# Fitting a helical minibinder to the loops of a YopX domain protein

How does a helix hold on to loops that mix aromatic rings, exposed backbone and acidic side chains? Rings generally suit nonpolar partners, while acids need water or a polar counterpart. The site on this target, a YopX domain-containing protein from Bacteroidota, poses both demands to a three-helix binder of 74 residues.

Target: MRVKCKYCDVDLTDDLKEVQAPRQLKEVDGEDFIDRGQFFISDGEYYSGTKNQIIINKDDLRNSKNHPDLSRLNGCCGLDGLDGLNKVCVNGHEIGTEKSDCWIAHSIIFDNEKIKIE

Starting binder: DVLTEEEIEEIHSIKRFLYKNGLRDELLEVARAYRRYRRLLRASGDGDDPEVREQRRIVRAALAEGKRIREALQ

In silico complex, binder last:
């Protein structure tokens, strides 16, 4: 499975494989939630309010940059993702939220309405 | 004077707790108060600046409230 920007069709990831066993996920502050090369369809348990959203390792995100609105880039030791979508594709279209602060496991959570799957 | 390392660790622990329990408004109150404190301290360079001192008080109050919520839910 590959994730693309819905509006400009740029690749946001390489091919990823689904995590089948949720126990493979790491719910440890400041560590990657999910390994590189994988995706998980959120059950909404660890990341509140994200049920059915696609979650990936933050290092698998390609052709992207931080949102130009600096008020979305808050956090202590990284991005806390509390102030709306904070990642855009290289062409400036919103795509999702990075969580990379020190009090939560690290990931990218796509906004399913902003992306498409190939 | 500044927030201690212990208070900062408690702030992170309370943020995690509030997030895991779906207490978004309470989480945002703590997070915004702490972010403003950090911004003011960096801008002034002086923990005794009146705005920094007032914001530190606000952060401590938010932390105390988060702790009360944690006690009530545990």
């Amino acid at each position: 499975m590959r994730v693309k920007c819905k509006y400009c069709d740029v690749d946001l990831t390489d091919d990823l494989k689904e995590v089948q066993a949720p126990r493979q996920l790491k719910e440890v502050d400041g560590e990657d939630f999910i390994d590189r090369g994988q995706f998980f369809i959120s059950d909404g348990e660890y990341y509140s309010g994200t049920k059915n959203q696609i979650i990936i390792n933050k290092d698998d995100l390609r052709n992207s940059k931080n949102h130009p609105d600096l008020s979305r880039l808050n956090g202590c030791c990284g991005l806390d993702g509390l102030d709306g979508l904070n990642k855009v594709c290289v062409n400036g279209h919103e795509i999702g939220t990075e969580k990379s602060d020190c009090w939560i496991a690290h990931s990218i959570i796509f906004d399913n309405e902003k992306i498409k799957i190939e | 004077d500044v927030l201690t390392e212990e208070e900062i660790e408690e702030i992170h622990s309370i943020k995690r707790f509030l997030y895991k329990n779906g207490l978004r408004d309470e989480l945002l109150e703590v997070a915004r108060a702490y972010r403003r404190y950090r911004r003011l301290l960096r801008a002034s360079g002086d923990g005794d600046d009146p705005e920094v001192r007032e914001q530190r008080r606000i952060v401590r109050a938010a932390l105390a409230e988060g702790k009360r919520i944690r006690e009530a839910l545990q």

All structures and binding outcomes here come from computation, not experiment. Each round mutates the template, meaning the best binder so far, and is compared with it. Mutated positions always belong to the binder.

## The tryptophan and the acidic flanks

Round 1 changes H to R at position 12, where histidine rests against the target's C76, C102 and W103. Would the variant bind more weakly or more strongly?

Prediction: Far more weakly, and the template stays. No reliable binding arrangement emerges. A long, charged side chain probably fits poorly where a compact ring sits.

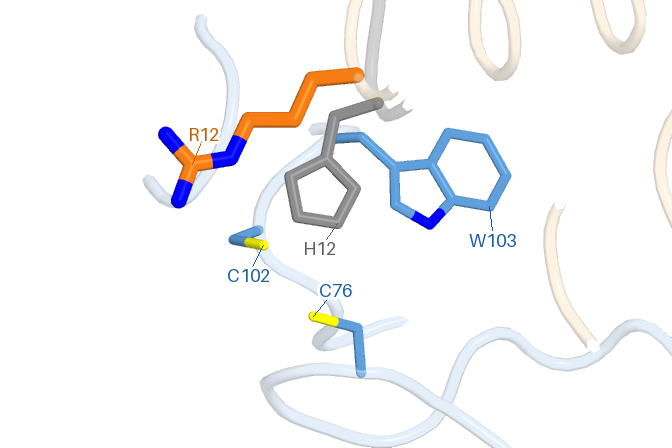
H to R at position 12 near target C76, C102 and W103, with the old side chain gray, the new one orange and target residues blue. Only one of the repeated predictions is pictured each time, with dashes for its possible hydrogen bonds; the text goes by what most predictions agree on, which may be fewer bonds.

Round 2 changes K to E at position 20 and R to M at position 35. The lysine grazes target E27, E45, Y46 and S48; the arginine touches N74 and forms a salt bridge with D83. Better, worse or a tie?

Prediction: Far worse, with no trustworthy placement on the target. Both mutations remove positive charge facing acids, and glutamate may add repulsion, but their effects cannot be separated.

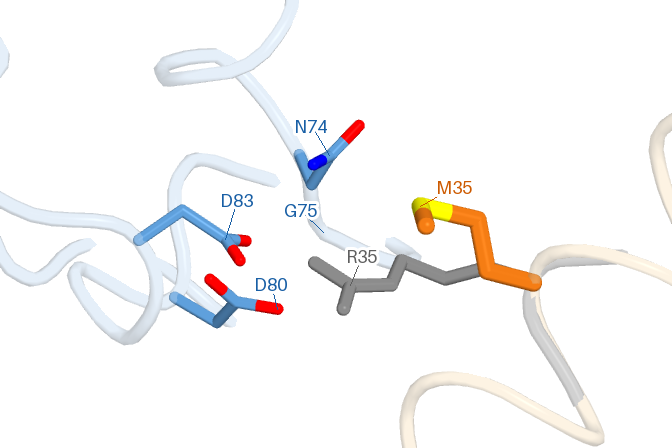
R to M at position 35, laid onto the template's pose, with target N74, G75, D80 and D83.

Round 3 changes K to M at position 15, which lies against target W103, and R to H at position 38, which has no lasting contact. How would affinity compare?

Prediction: Higher, and both mutations enter the template. M15 keeps the contact with W103, and H38 reaches target C76. Binder L27 also meets W103 and binder R35 meets G75, while binder Y19 loses a backbone hydrogen bond to S48. Uncharged methionine may suit the tryptophan and histidine may fit beside the cysteine, though neither can be credited alone.

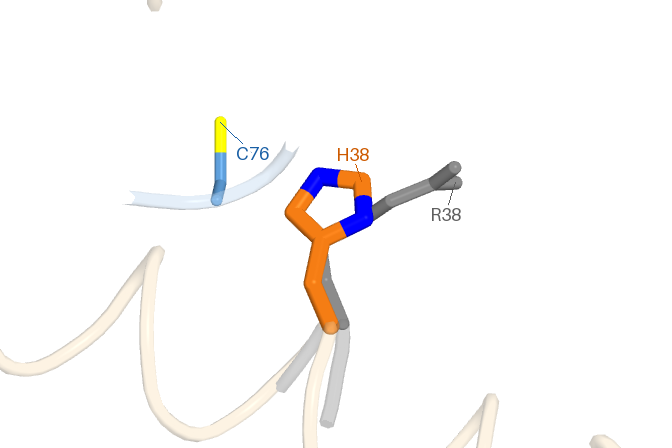
R to H at position 38 beside target C76, with the old binder laid onto the new pose.

Round 4 changes R to Y at position 35 and H to Y at position 38. The arginine touches target N74 and G75 and pairs with D80 and D83; the histidine touches C76. Could this cost some grip?

Prediction: Yes, the grip loosens, so neither mutation is kept. Y38 still meets C76. Y35 lies against G75, C76 and D80 and hydrogen-bonds to D80 and D101. The lost salt bridges are a plausible cause, but this pair alone cannot establish that.

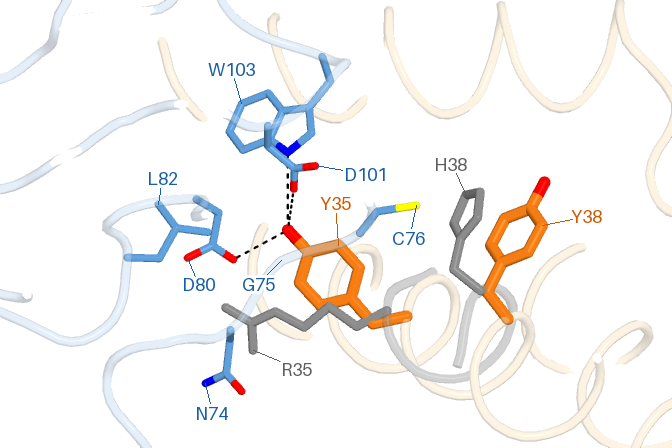
R to Y at position 35 and H to Y at position 38, with target residues including G75, C76, D80 and D101.

## The first helix and the tyrosine loop

Round 5 changes K to R at position 20, which now touches target Y46, and E to A at position 71, on the third helix without steady contact. Would the variant bind less well?

Prediction: No, about as well, and the template stands. R20 only brushes target E27, E45, Y46 and S48, and A71 stays clear. Keeping the positive charge at position 20 may be enough.

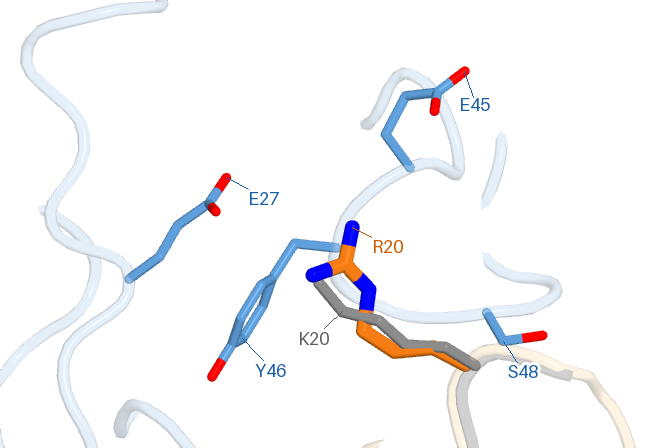
K to R at position 20, with target E27, E45, Y46 and S48.

Round 6 changes N to S at position 21, which has no regular partner on the target. Is affinity gained or lost?

Prediction: Neither, so asparagine stays. Serine also finds no partner, which likely explains the tie.

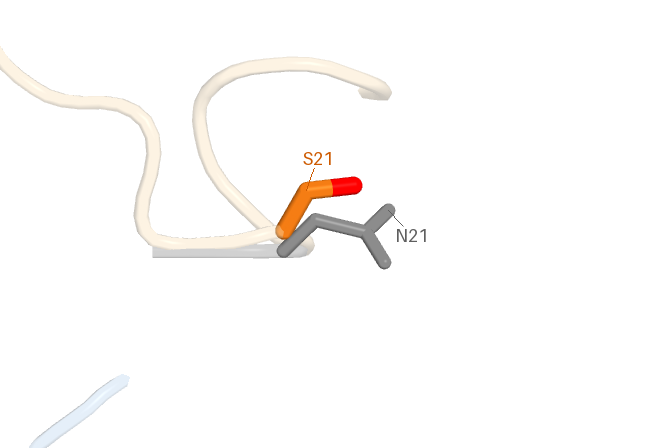
N to S at position 21, with no target residue close enough to draw.

Round 7 changes Y to M at position 19. The tyrosine lies against target Y47, S48, W103 and I104 and hydrogen-bonds to the backbone of S48. Weaker or stronger?

Prediction: Stronger, and this becomes the template. M19 gives up S48 but nestles among Y46, Y47, W103 and I104, while binder K20 gains a salt bridge with target E27. A flexible, nonpolar chain probably fits this cluster better than a rigid ring, even at the price of a hydrogen bond.

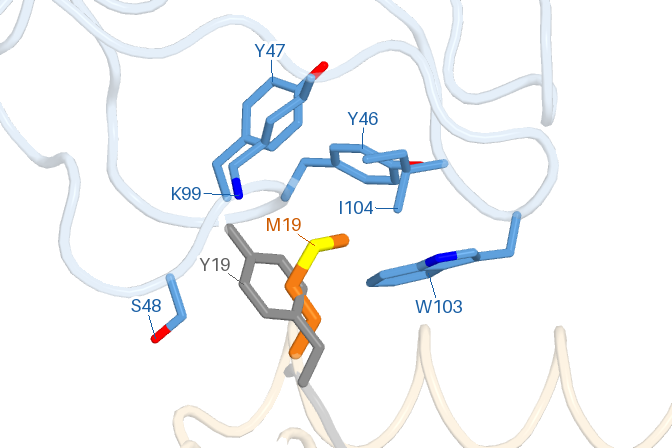
Y to M at position 19, with target residues including Y46, Y47, S48, W103 and I104.

## The charged edges and outlying positions

Round 8 changes K to R at position 20 and Q to V at position 55. The lysine pairs with target E27 and touches Y46; the glutamine, on the third helix, has no steady contact. Better, worse or a tie?

Prediction: A tie, and neither is adopted. R20 keeps the lysine's partners and V55 finds none. Either basic side chain appears to serve E27.

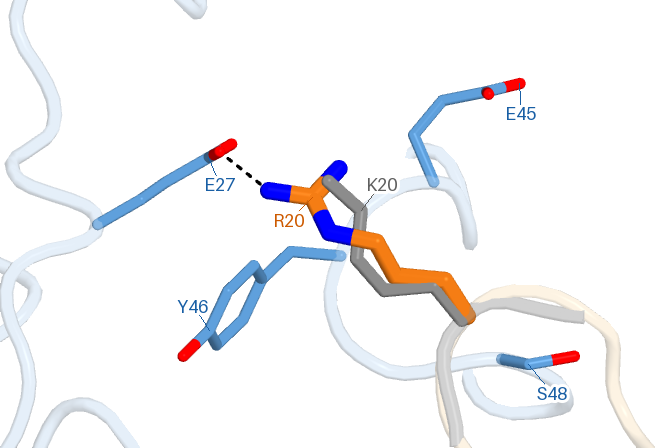
K to R at position 20 beside target E27 and Y46, with E45 and S48 nearby.

Round 9 imagines a binder differing only by R to Y at position 35, where arginine touches target N74 and G75 and bridges to D80 and D83. How would its affinity compare?

Prediction: Lower, so arginine remains. Y35 again meets G75, C76 and D80, with hydrogen bonds to D80 and D101. Binder R32 picks up a salt bridge with D83, but binder R42 loses its hydrogen bond to the C76 backbone. Tyrosine is thus costly by itself. Together with rounds 2 and 4, this suggests that the aspartates favor a positive charge at position 35.

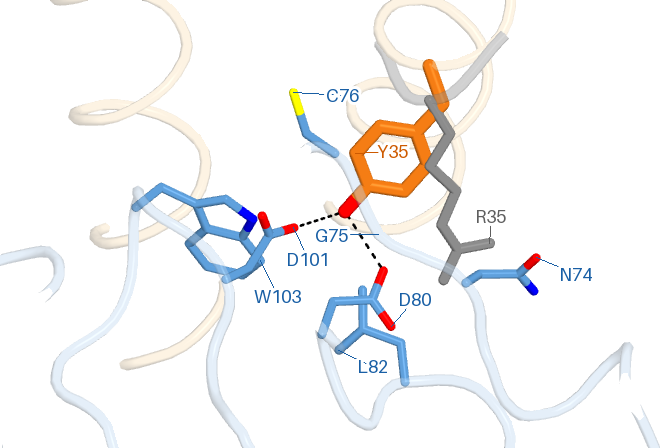
R to Y at position 35, with target residues including N74, G75, C76, D80 and D101.

Round 10 changes I to V at position 14, which has no steady target contact, and K to R at position 20, beside target E27 and Y46. Could the grip suffer?

Prediction: No, it stays about the same, and the template is unchanged. V14 remains out of contact and R20 preserves the salt bridge and the contact with Y46, so the target probably sees little difference.

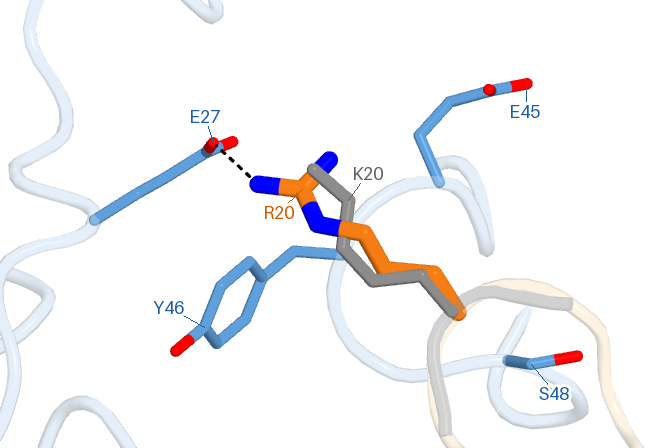
K to R at position 20, shown with target E27, E45, Y46 and S48.

Round 11 changes D to E at position 25, on the second helix with no lasting target partner. Would it bind less well?

Prediction: No, about as well; aspartate stays. Glutamate carries the same charge and makes no steady contact either.

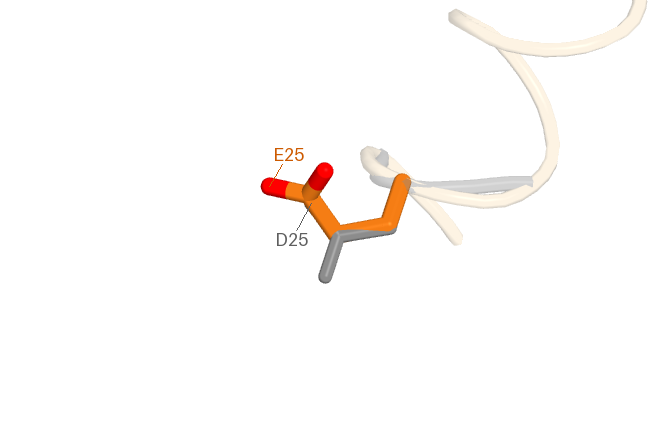
D to E at position 25, with no target residue within drawing range.

Round 12 changes only I to V at position 14, which does not engage the target. Does affinity rise or fall?

Prediction: It is roughly conserved, and isoleucine stays. Valine is also out of contact, and the binder seems to tolerate the smaller side chain.

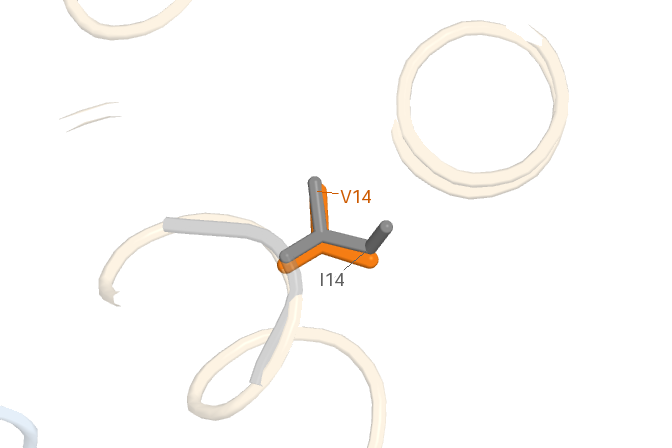
I to V at position 14, with no target residue near enough to show.

Round 13 changes R to H at position 42, where arginine hydrogen-bonds to the backbone of target C76. Would binding weaken or strengthen?

Prediction: Probably neither, and the template holds. H42 has no steady contact, so that hydrogen bond appears dispensable, perhaps because water can readily replace it.

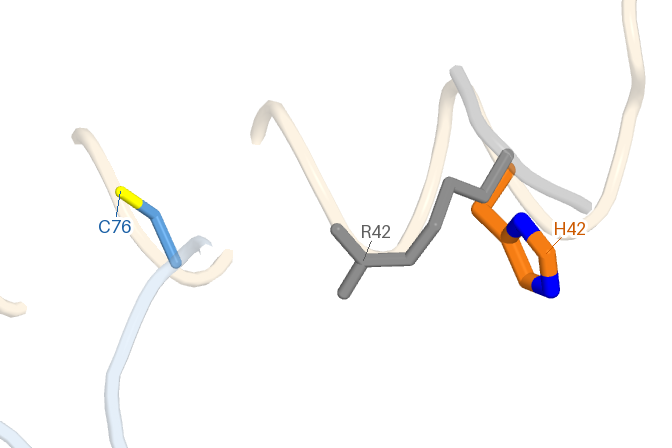
R to H at position 42, near target C76.

Round 14 changes R to G at position 57, a third-helix residue with no stable target contact. Better, worse or a tie?

Prediction: A tie, so arginine is retained. G57 is likewise uninvolved. Glycine generally destabilizes helices, but no such cost shows in this comparison.

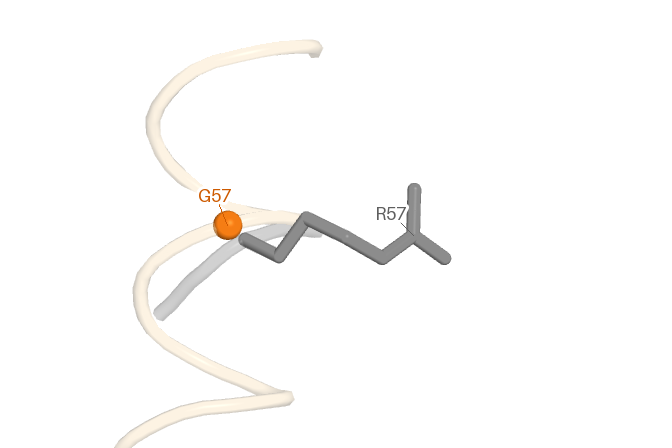
R to G at position 57, with no target residue close enough to appear.

## The face against the tryptophan

Round 15 changes H to V at position 12, where histidine now lies against target C102 and W103. How would affinity compare with the template's?

Prediction: Far lower, and histidine stays. V12 touches W103 but not C102. Binder R16 also loses its contact with W103, and binder M19 its contact with Y47. Since both longer arginine and shorter valine fare badly, the spot seems to need the size and flat shape of histidine.

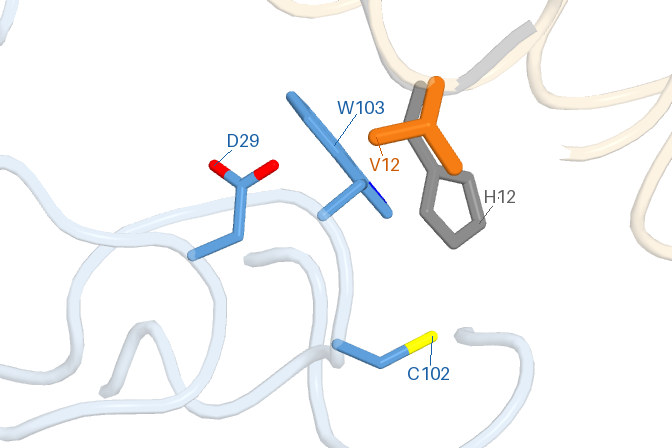
H to V at position 12, with target D29, C102 and W103.

Round 16 changes M to Y at position 15, where methionine rests on target W103. Could this loosen the grip?

Prediction: Yes, greatly, so methionine stays. Y15 still touches W103, but binder M19 loses target Y47, L27 loses W103 and Y34 loses C76. The bulky ring may wedge the surfaces apart where slimmer lysine or methionine can fit.

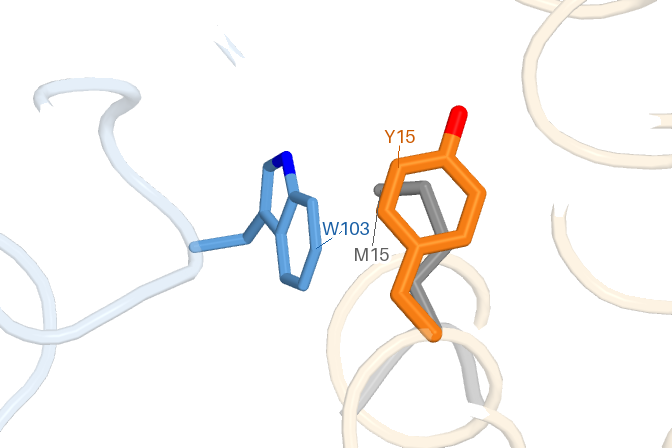
M to Y at position 15, beside target W103.

## What the target wants

The best design comes from round 7 and carries K to M at position 15, Y to M at position 19 and R to H at position 38. It is predicted to bind far better than the starting binder, with a confidently modelled interface.

Final binder: DVLTEEEIEEIHSIMRFLMKNGLRDELLEVARAYRRYHRLLRASGDGDDPEVREQRRIVRAALAEGKRIREALQ

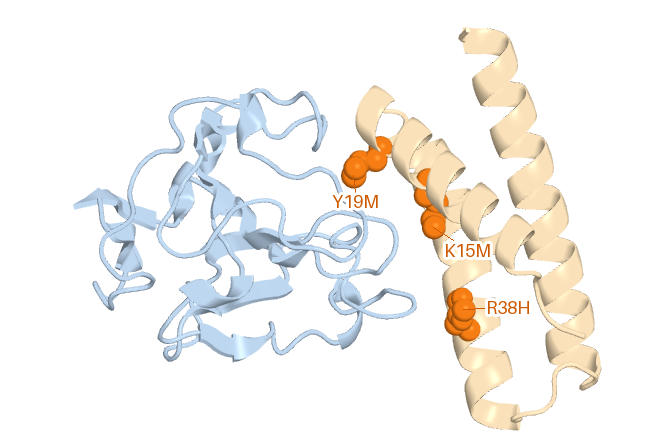
The final complex, with the target pale blue, the binder pale orange and side chains that differ from the start as orange spheres.

The predictions favor a close fit around target W103: histidine at binder position 12 and slim, flexible methionine at 15 and 19, the latter also reaching target Y46, Y47 and I104. Binder L27 and L28 cover target L82, and binder Y34 and H38 cover C76. The leucines and Y34 are never varied, and H38's own contribution is not isolated.

Around this center, the predictions favor positive charge facing the target's acids: arginine at position 35 for D80 and D83, and lysine or arginine at 20 for E27. Binder R16 pairs with target D29, though it too is untested. The mutations tried at positions 14, 21, 25, 42, 55, 57 and 71 make little predicted difference.

The predictions argue against arginine or valine at position 12, tyrosine at 15 or 19, and stripping the positive charge from position 35.